# Refining a nanobody against a bacterial DUF3459 protein

The target was a bacterial protein containing a DUF3459 domain, and the sequence used may represent only one domain of it. The binding site lay mainly across β-strands, where aliphatic and aromatic side chains were bordered by polar and charged ones.

Target sequence: MYRLHQELIGLRRRHRWLHRARTEAVHVANEQLVYRSAGDGGRLLVALNLADAPARVPAPGAGELLAGAATVGGGSAQLPPHGWAVLAG

Starting nanobody: QVQLQESGGGSVQAGGSLRLSCVASGSTSNILEEDWYRQAPGKQRELVAGIILGVVAIYGDFVKGRFTISRDNAKNTVYLQMDSLKPEDTAVYYCAALTLERGRPLATYWGHGTQVTVSS

Modelled complex:
């Protein structure tokens, strides 16, 4: 493994973000994050609520709750305080 | 920031097994997803496996059940168990971590890679 200067590391990071084009931000707010992770095996939504209160976040195309806790409906997900969920979609 | 160190690479005959490890240090509570990628000479880097929030595993199509990703949260270590290895699996394997830092875009940190060589 080669220790390249910070410029080459930065270029690799930019290219790797493009290689992670299967990871898209759906919603970014001060205490909320929703991103989509897509691989050859399908698509997932990952939703996080960092607040002390429940939150409703966008979850377009979300289906089955795979992990965590959420009530899914109407293109959104209701998350408990400090909650997170991984959803099919 | 997160630092990642891979280990466990080496040489094995076809049909054999290896277990790769990736130890994370630094701001590890900011990690959303940890992935293994591989790159063979002359090829583009490709996703092998990922684990989201330490819980949900994803795999590249070529894996076909031969590899398993897992996480030991107490050790901040991600493992890639590789079984039924084929010469086509010969590559440098990289660990990557997708992180969320407050007020910043999502960022990916990479390890230095570990060589896996599978002989006929």
């Amino acid at each position: 493994m080669y220790r390249l200067h910070q410029e080459l590391i930065g270029l690799r990071r930019r290219h790797r973000w493009l290689h992670r084009a299967r990871t898209e931000a759906v919603h970014v707010a001060n205490e909320q994050l929703v991103y989509r992770s897509a691989g050859d095996g399908g698509r997932l939504l990952v939703a996080l609520n960092l607040a002390d209160a429940p939150a409703r976040v966008p979850a377009p195309g979300a289906g089955e709750l795979l992990a965590g806790a959420a009530t899914v409906g109407g293109g959104s997900a209701q998350l408990p305080p400090h909650g997170w969920a991984v959803l099919a979609g | 920031q997160v630092q990642l160190q891979e280990s466990g690479g080496g040489s094995v005959q076809a049909g054999g097994s290896l277990r790769l490890s990736c130890v994370a240090s630094g701001s590890t509570s900011n990690i959303l997803e940890e992935d293994w990628y591989r790159q063979a000479p002359g090829k583009q880097r490709e996703l092998v496996a990922g684990i989201i929030l330490g819980v949900v595993a994803i795999y590249g199509d070529f894996v076909k059940g031969r590899f398993t990703i897992s996480r030991d949260n107490a050790k901040n270590t991600v493992y890639l168990q590789m079984d039924s290895l084929k010469p086509e699996d010969t590559a440098v394997y990289y660990c990557a971590a997708l992180t969320l830092e407050r007020g910043r875009p999502l960022a990916t940190y990479w390890g230095h890679g570990t060589q896996v060589t599978v002989s006929s």

Residues are numbered sequentially along each chain, not by an antibody convention. All structures and outcomes described here were computed from models of the interface, and none was measured.

The starting binder used all three of its complementarity-determining regions (CDRs), chiefly through leucine, isoleucine and valine side chains. Each variant was built on the running best, initially this starting design, and compared with it.

## Ile58Glu

Binder Ile58, in CDR2, only grazed target Ser37 and Leu44. Once Ile58Glu was introduced, the predicted interaction weakened. The variant could not be placed on the target with confidence, and it was discarded. A carboxylate may have been unwelcome beside Leu44 and near the target's acidic Asp40.

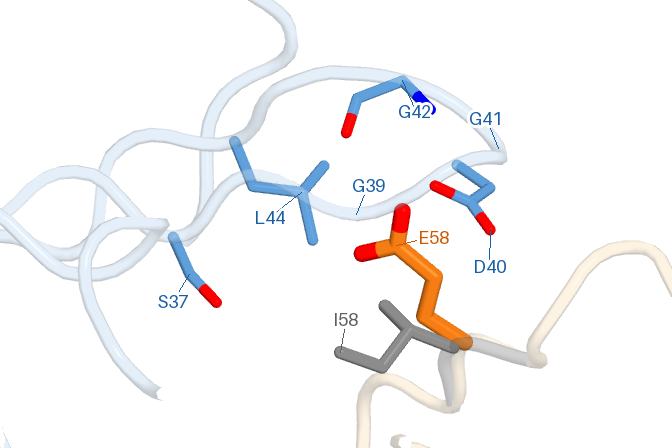
Ile58Glu laid onto the earlier pose near target Ser37, Asp40 and Leu44, with the old side chain gray, the new one orange and target residues blue. Dashes in these pictures mark polar contacts in a single prediction; the text goes by what most predictions agree on, which may be fewer bonds.

## Glu33Arg

Binder Glu33, in CDR1, lightly touched target Tyr35 and Ser37. In the Glu33Arg variant, predicted recognition of the target was poorer. No reliable pose emerged, and glutamate was retained. Reversing the charge near the target's arginines could have caused repulsion, or the glutamate itself may have supplied something useful.

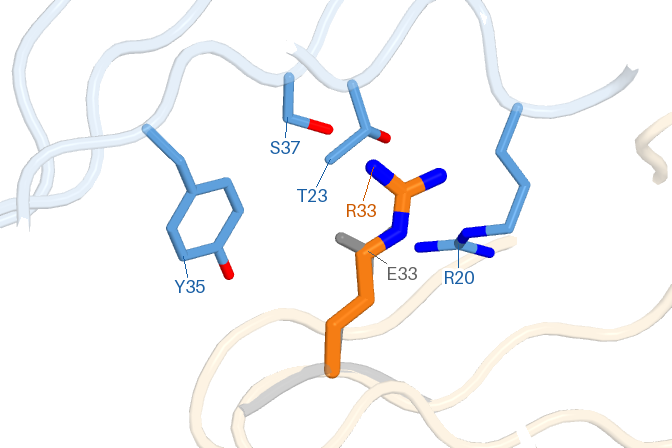
Glu33Arg laid onto the earlier pose near target Arg20, Thr23, Tyr35 and Ser37.

## Glu33Ser

The same glutamate, at the margin of target Tyr35 and Ser37, was changed to a small, neutral serine. The binder carrying Glu33Ser underperformed the running best in predicted binding. Its pose was also uncertain, and it was dropped. Since serine adds neither bulk nor positive charge, loss of the glutamate was the simplest explanation for both results at this position.

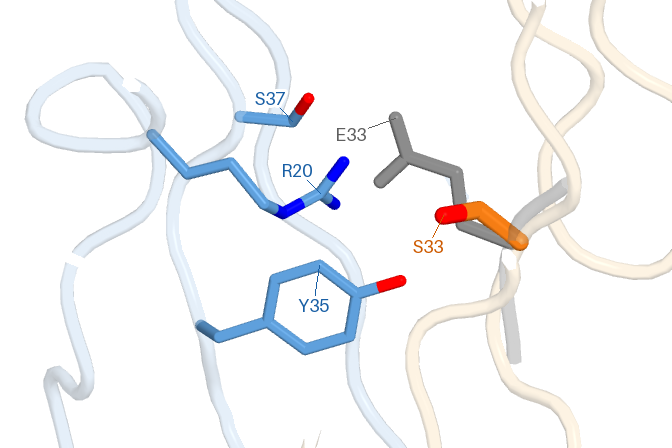
Glu33Ser laid onto the earlier pose near target Arg20, Tyr35 and Ser37.

## Val56Leu, Leu98Glu and Leu100Glu

Binder Val56, in CDR2, rested on target Val86, while Leu98 and Leu100, in CDR3, lay against target Tyr35 and Leu33, respectively. With Val56Leu, Leu98Glu and Leu100Glu introduced together, the modelled interaction weakened. The complex had no dependable geometry, and none of the mutations was kept. Stripping water from carboxylates on a hydrophobic surface is costly, which made the glutamates plausible causes, although their effects were not separated from that of Leu56.

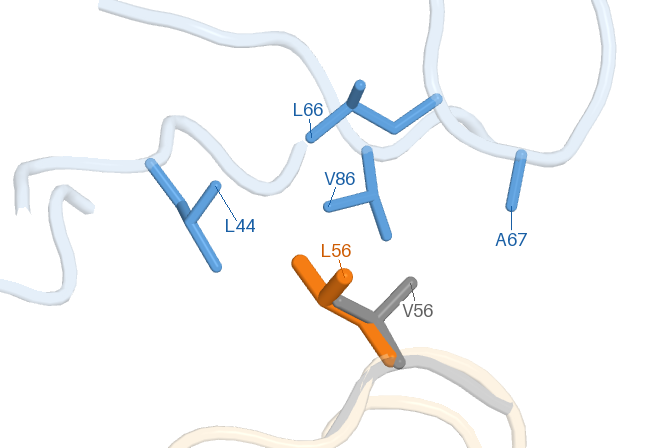
Val56Leu laid onto the earlier pose near target Leu44, Leu66, Ala67 and Val86.

## Leu100Val

This mutation shortened the binder leucine that lay against target Leu33. In the Leu100Val variant, predicted recognition was essentially intact. The pose shifted, and valine still met Leu33, suggesting that this contact tolerated a smaller hydrophobic group. The running best was unchanged.

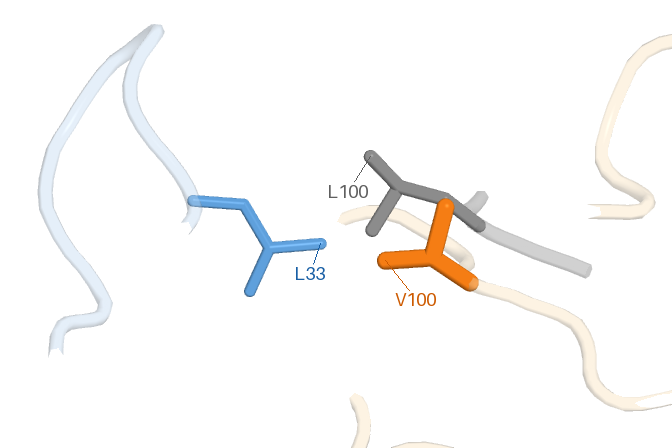
Leu100Val beside target Leu33.

## Glu33Tyr, Ile52Leu and Leu100Glu

Binder Glu33 brushed target Tyr35 and Ser37, Ile52 in CDR2 contacted target Val46, and Leu100 contacted target Leu33. The binder carrying Glu33Tyr, Ile52Leu and Leu100Glu fell short of the running best in computed binding. It yielded no trustworthy pose and was set aside. Removal of Glu33 and addition of Glu100 had each featured in earlier setbacks, but the contribution of each mutation here remained unresolved.

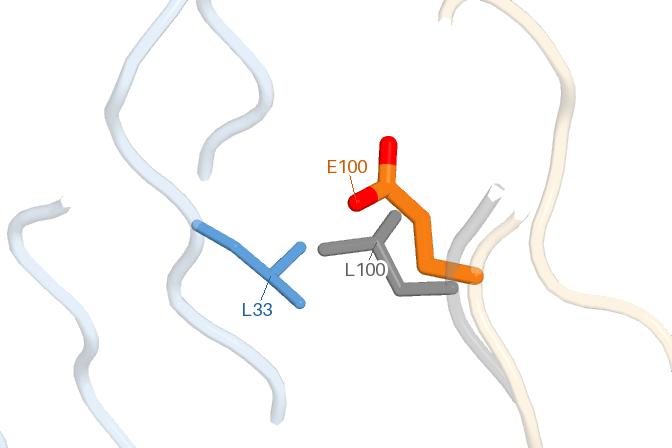
Leu100Glu laid onto the earlier pose beside target Leu33.

## Tyr109Asp

Binder Tyr109, in CDR3, had no consistent contact with the target. After Tyr109Asp was introduced, the predicted interaction remained about as strong. Aspartate also found no steady partner. In the shifted pose, binder Glu33 hydrogen-bonded to target Ser37 and framework Tyr37 lay against target Arg22, but binder Leu32 lost target Leu48. These changes may have offset one another, and the mutation was not adopted.

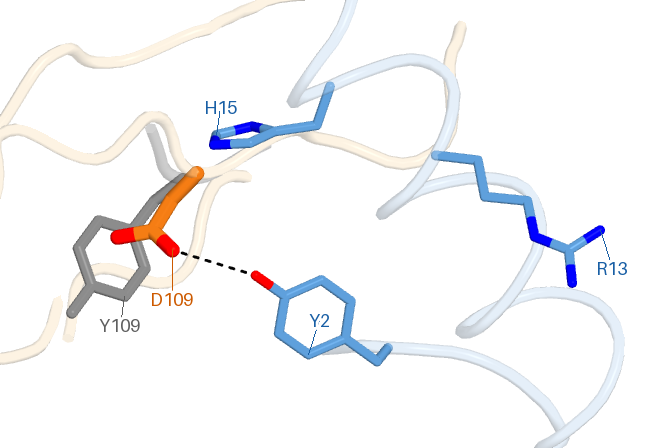
Tyr109Asp near target Tyr2, Arg13 and His15.

## Thr108Val

Binder Thr108, also in CDR3, just reached target Trp17. In the Thr108Val variant, modelled recognition was about the same. Replacing the hydroxyl with a methyl group gave closer packing against Trp17 in a shifted pose. This peripheral contact apparently added little, and threonine stayed.

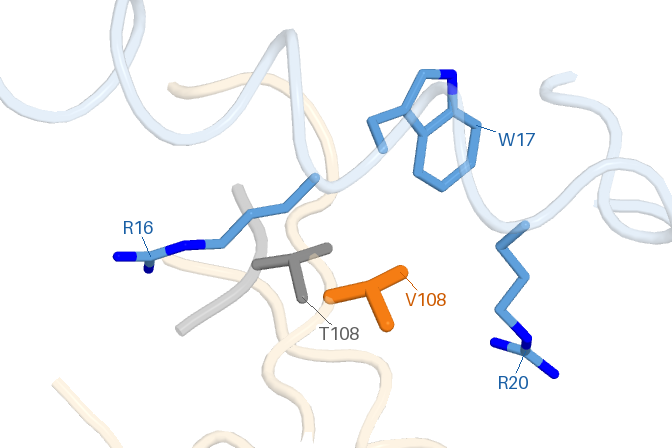
Thr108Val near target Arg16, Trp17 and Arg20.

## Leu53Ile

Binder Leu53, in CDR2, lay against target Trp84. The binder carrying Leu53Ile roughly matched the running best in predicted binding. The pose moved, and isoleucine contacted both Val46 and Trp84 of the target. Rearranging the branches of an equally large side chain seemed to offer no net advantage, so leucine remained.

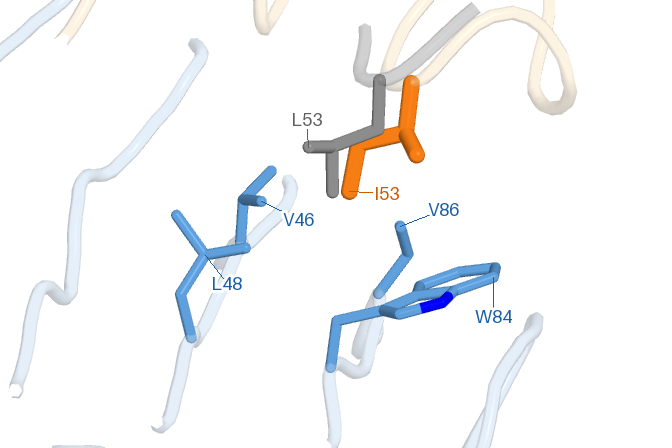
Leu53Ile among target Val46, Leu48, Trp84 and Val86.

## Val56Gln

Binder Val56 rested on target Val86. Once Val56Gln was introduced, the computed interaction persisted with little change. Glutamine preserved that contact, perhaps through its methylene groups. As the pose shifted, binder Glu33 and Tyr37 formed hydrogen bonds to target Ser37 and Arg22, respectively, and binder Ile58 settled against target Leu44, while binder Leu100 lost target Leu33. The position evidently tolerated a longer, neutral side chain, but the mutation was not carried forward.

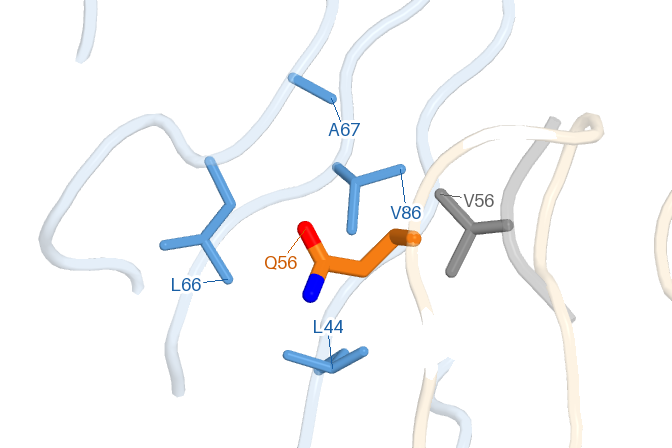
Val56Gln near target Leu44, Leu66, Ala67 and Val86.

## Arg104Pro

Binder Arg104, in CDR3, had no stable partner on the target. In the Arg104Pro variant, predicted recognition was better, and this became the running best.

Proline itself only skimmed target Arg13. The pose shifted, however, bringing binder Pro105 against target Val28 and giving binder Tyr37 a hydrogen bond to target Arg22, while binder Leu100 left target Leu33. The benefit was probably indirect. Proline restricts the backbone and may have favored a suitable loop shape, and the mutation also removed a positive charge near target Arg13 and Arg16.

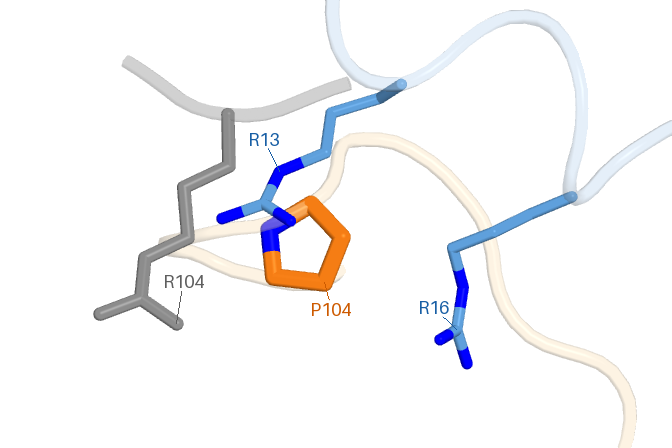
Arg104Pro near target Arg13 and Arg16.

## Leu32Phe

Binder Leu32, in CDR1, fitted against target Tyr35 and Leu48. The binder carrying Leu32Phe greatly underperformed the running best in predicted binding. No confident placement was found, and leucine was kept. Because both residues are hydrophobic, shape was the likelier problem: a broad, rigid ring may not have fitted the space occupied by leucine.

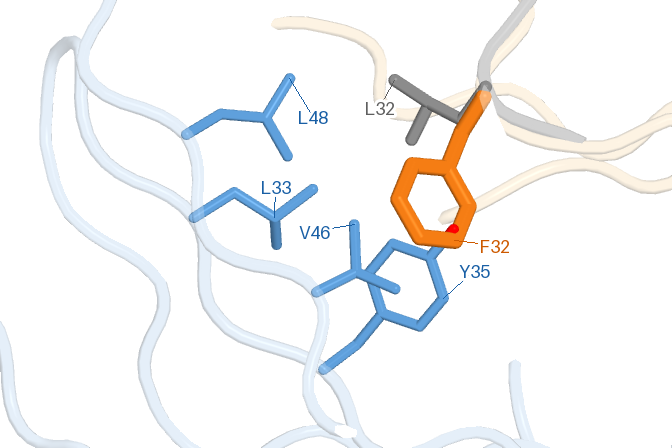
Leu32Phe laid onto the earlier pose among target Leu33, Tyr35, Val46 and Leu48.

## Ile52Tyr

Binder Ile52 made a nonpolar contact with target Val46. Once Ile52Tyr was introduced, the predicted interaction strengthened, and the variant became the running best.

Tyrosine hydrogen-bonded to target Arg22 and Ser37 and packed against Ser37 and Leu44. Binder Glu33 also gained a hydrogen bond to target Tyr35, although binder Leu53 lost a contact it had acquired with target Val46. Tyrosine probably suited this boundary between nonpolar and polar surface because its ring could cover the former while its hydroxyl reached the latter.

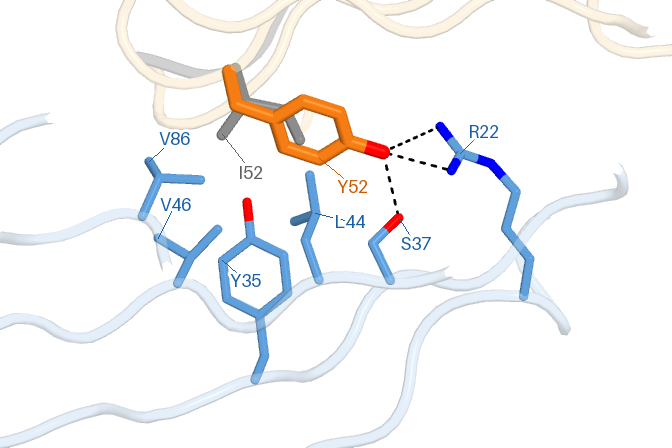
Ile52Tyr among target Arg22, Tyr35, Ser37, Leu44, Val46 and Val86.

## Leu53Met

In the running best, binder Leu53 still leaned on target Trp84. In the Leu53Met variant, modelled recognition was far better, and the mutation was carried forward.

Methionine contacted target Val46, Trp84 and Val86, and the neighboring binder Tyr52 now reached Val46 as well. A longer, unbranched and flexible side chain could plausibly follow this hydrophobic surface more closely. Isoleucine had also reached Val46 without a benefit, which suggested that fit mattered, although it had been tested before Tyr52 and Pro104 were present.

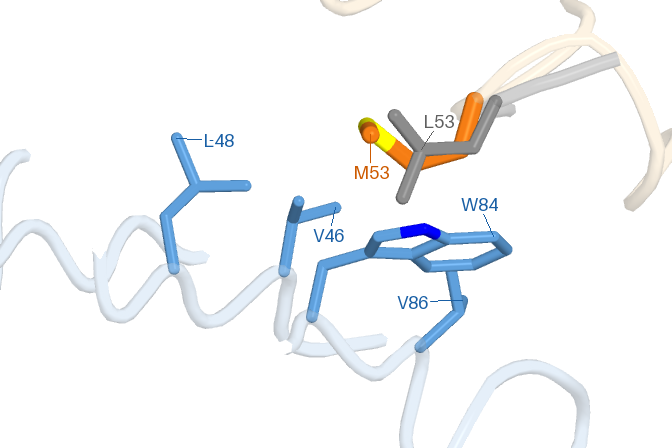
Leu53Met among target Val46, Leu48, Trp84 and Val86.

## Glu33Pro, Asp35Gln and Leu100Asn

By this stage, binder Glu33 and Asp35, both in CDR1, formed salt bridges with target Arg22. Glu33 also hydrogen-bonded to target Tyr35, and binder Leu100 lay against target Leu50. The binder carrying Glu33Pro, Asp35Gln and Leu100Asn fell far below the running best in predicted binding.

Its pose could not be established, and all three mutations were discarded. They removed the acidic partners of Arg22, constrained the CDR1 backbone and put a polar amide beside a hydrophobic patch. Any of these changes could have contributed.

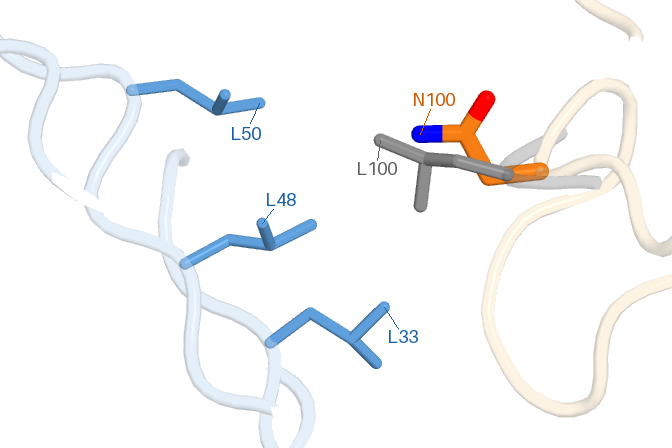
Leu100Asn laid onto the earlier pose near target Leu33, Leu48 and Leu50.

## Val56Tyr, Leu100Tyr and Thr108Gln

Binder Val56 now contacted target Leu66 and Val86, Leu100 contacted target Leu50, and Thr108 had no steady partner. Once Val56Tyr, Leu100Tyr and Thr108Gln were introduced, the predicted interaction strengthened, and all three were retained.

Tyr56 spread across target Leu44, Leu66, Ala67 and Val86, Tyr100 spanned target Leu33 and Leu50, and Gln108 made no consistent contact. With a shift in pose, binder Asp61 gained a backbone hydrogen bond to target Asp40 and binder Leu106 reached target Ala25, while binder Met53 lost target Val86. Broader hydrophobic coverage by the rings was a reasonable explanation, but no mutation could be credited individually.

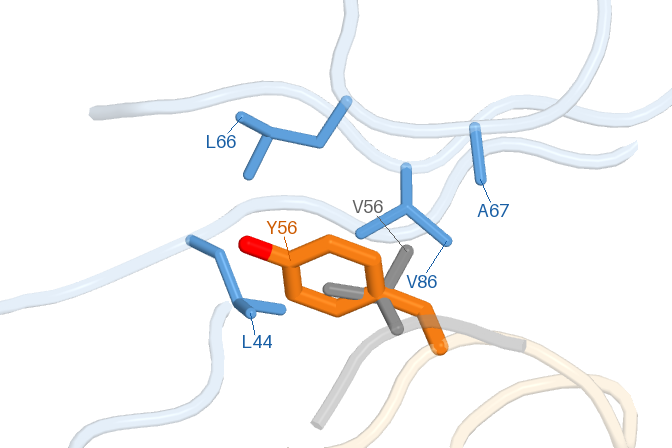
Val56Tyr against target Leu44, Leu66, Ala67 and Val86.

## The resulting design

The best design overall combined Ile52Tyr, Leu53Met, Val56Tyr, Leu100Tyr, Arg104Pro and Thr108Gln. Its predicted binding was far better than that of the starting nanobody, and its interface was modelled with confidence.

Final nanobody: QVQLQESGGGSVQAGGSLRLSCVASGSTSNILEEDWYRQAPGKQRELVAGIYMGVYAIYGDFVKGRFTISRDNAKNTVYLQMDSLKPEDTAVYYCAALTYERGPPLAQYWGHGTQVTVSS

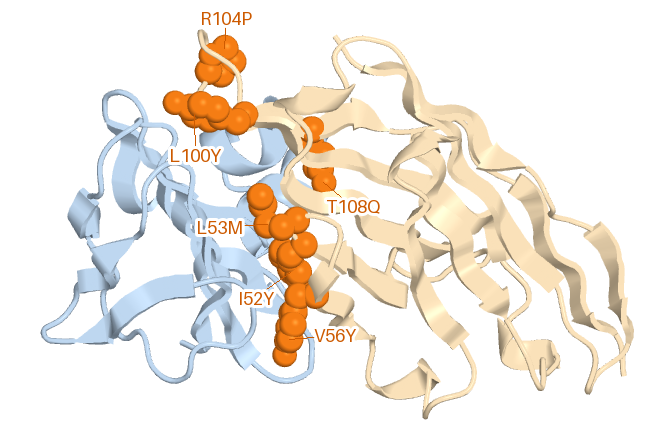
The whole final complex, with the target pale blue, the binder pale orange and side chains that differ from the start as orange spheres.

## What this target wants from a binder

The predictions favored broad hydrophobic coverage of the target's strands. In CDR2, flexible Met53 suited target Val46 and Trp84, with binder Val55 also resting on Trp84, while Tyr56 covered the patch around target Leu66 and Val86. Binder Leu32, Leu98 and Leu106 surrounded target Tyr35, and Tyr100 bridged target Leu33 and Leu50. Support for the rings at 56 and 100 came only from their introduction together with Gln108.

The models also favored a polar network around target Arg22, with acidic side chains at binder positions 33 and 35 and hydrogen-bonding tyrosines at 37 and 52. Proline was preferred to arginine at binder position 104, whereas positions 108 and 109 appeared permissive.

The predictions argued against replacing binder Glu33, enlarging Leu32 to phenylalanine or placing glutamate at 58. Acidic residues at 98 and 100, and asparagine at 100, also looked unfavorable, although they were tested only in combinations.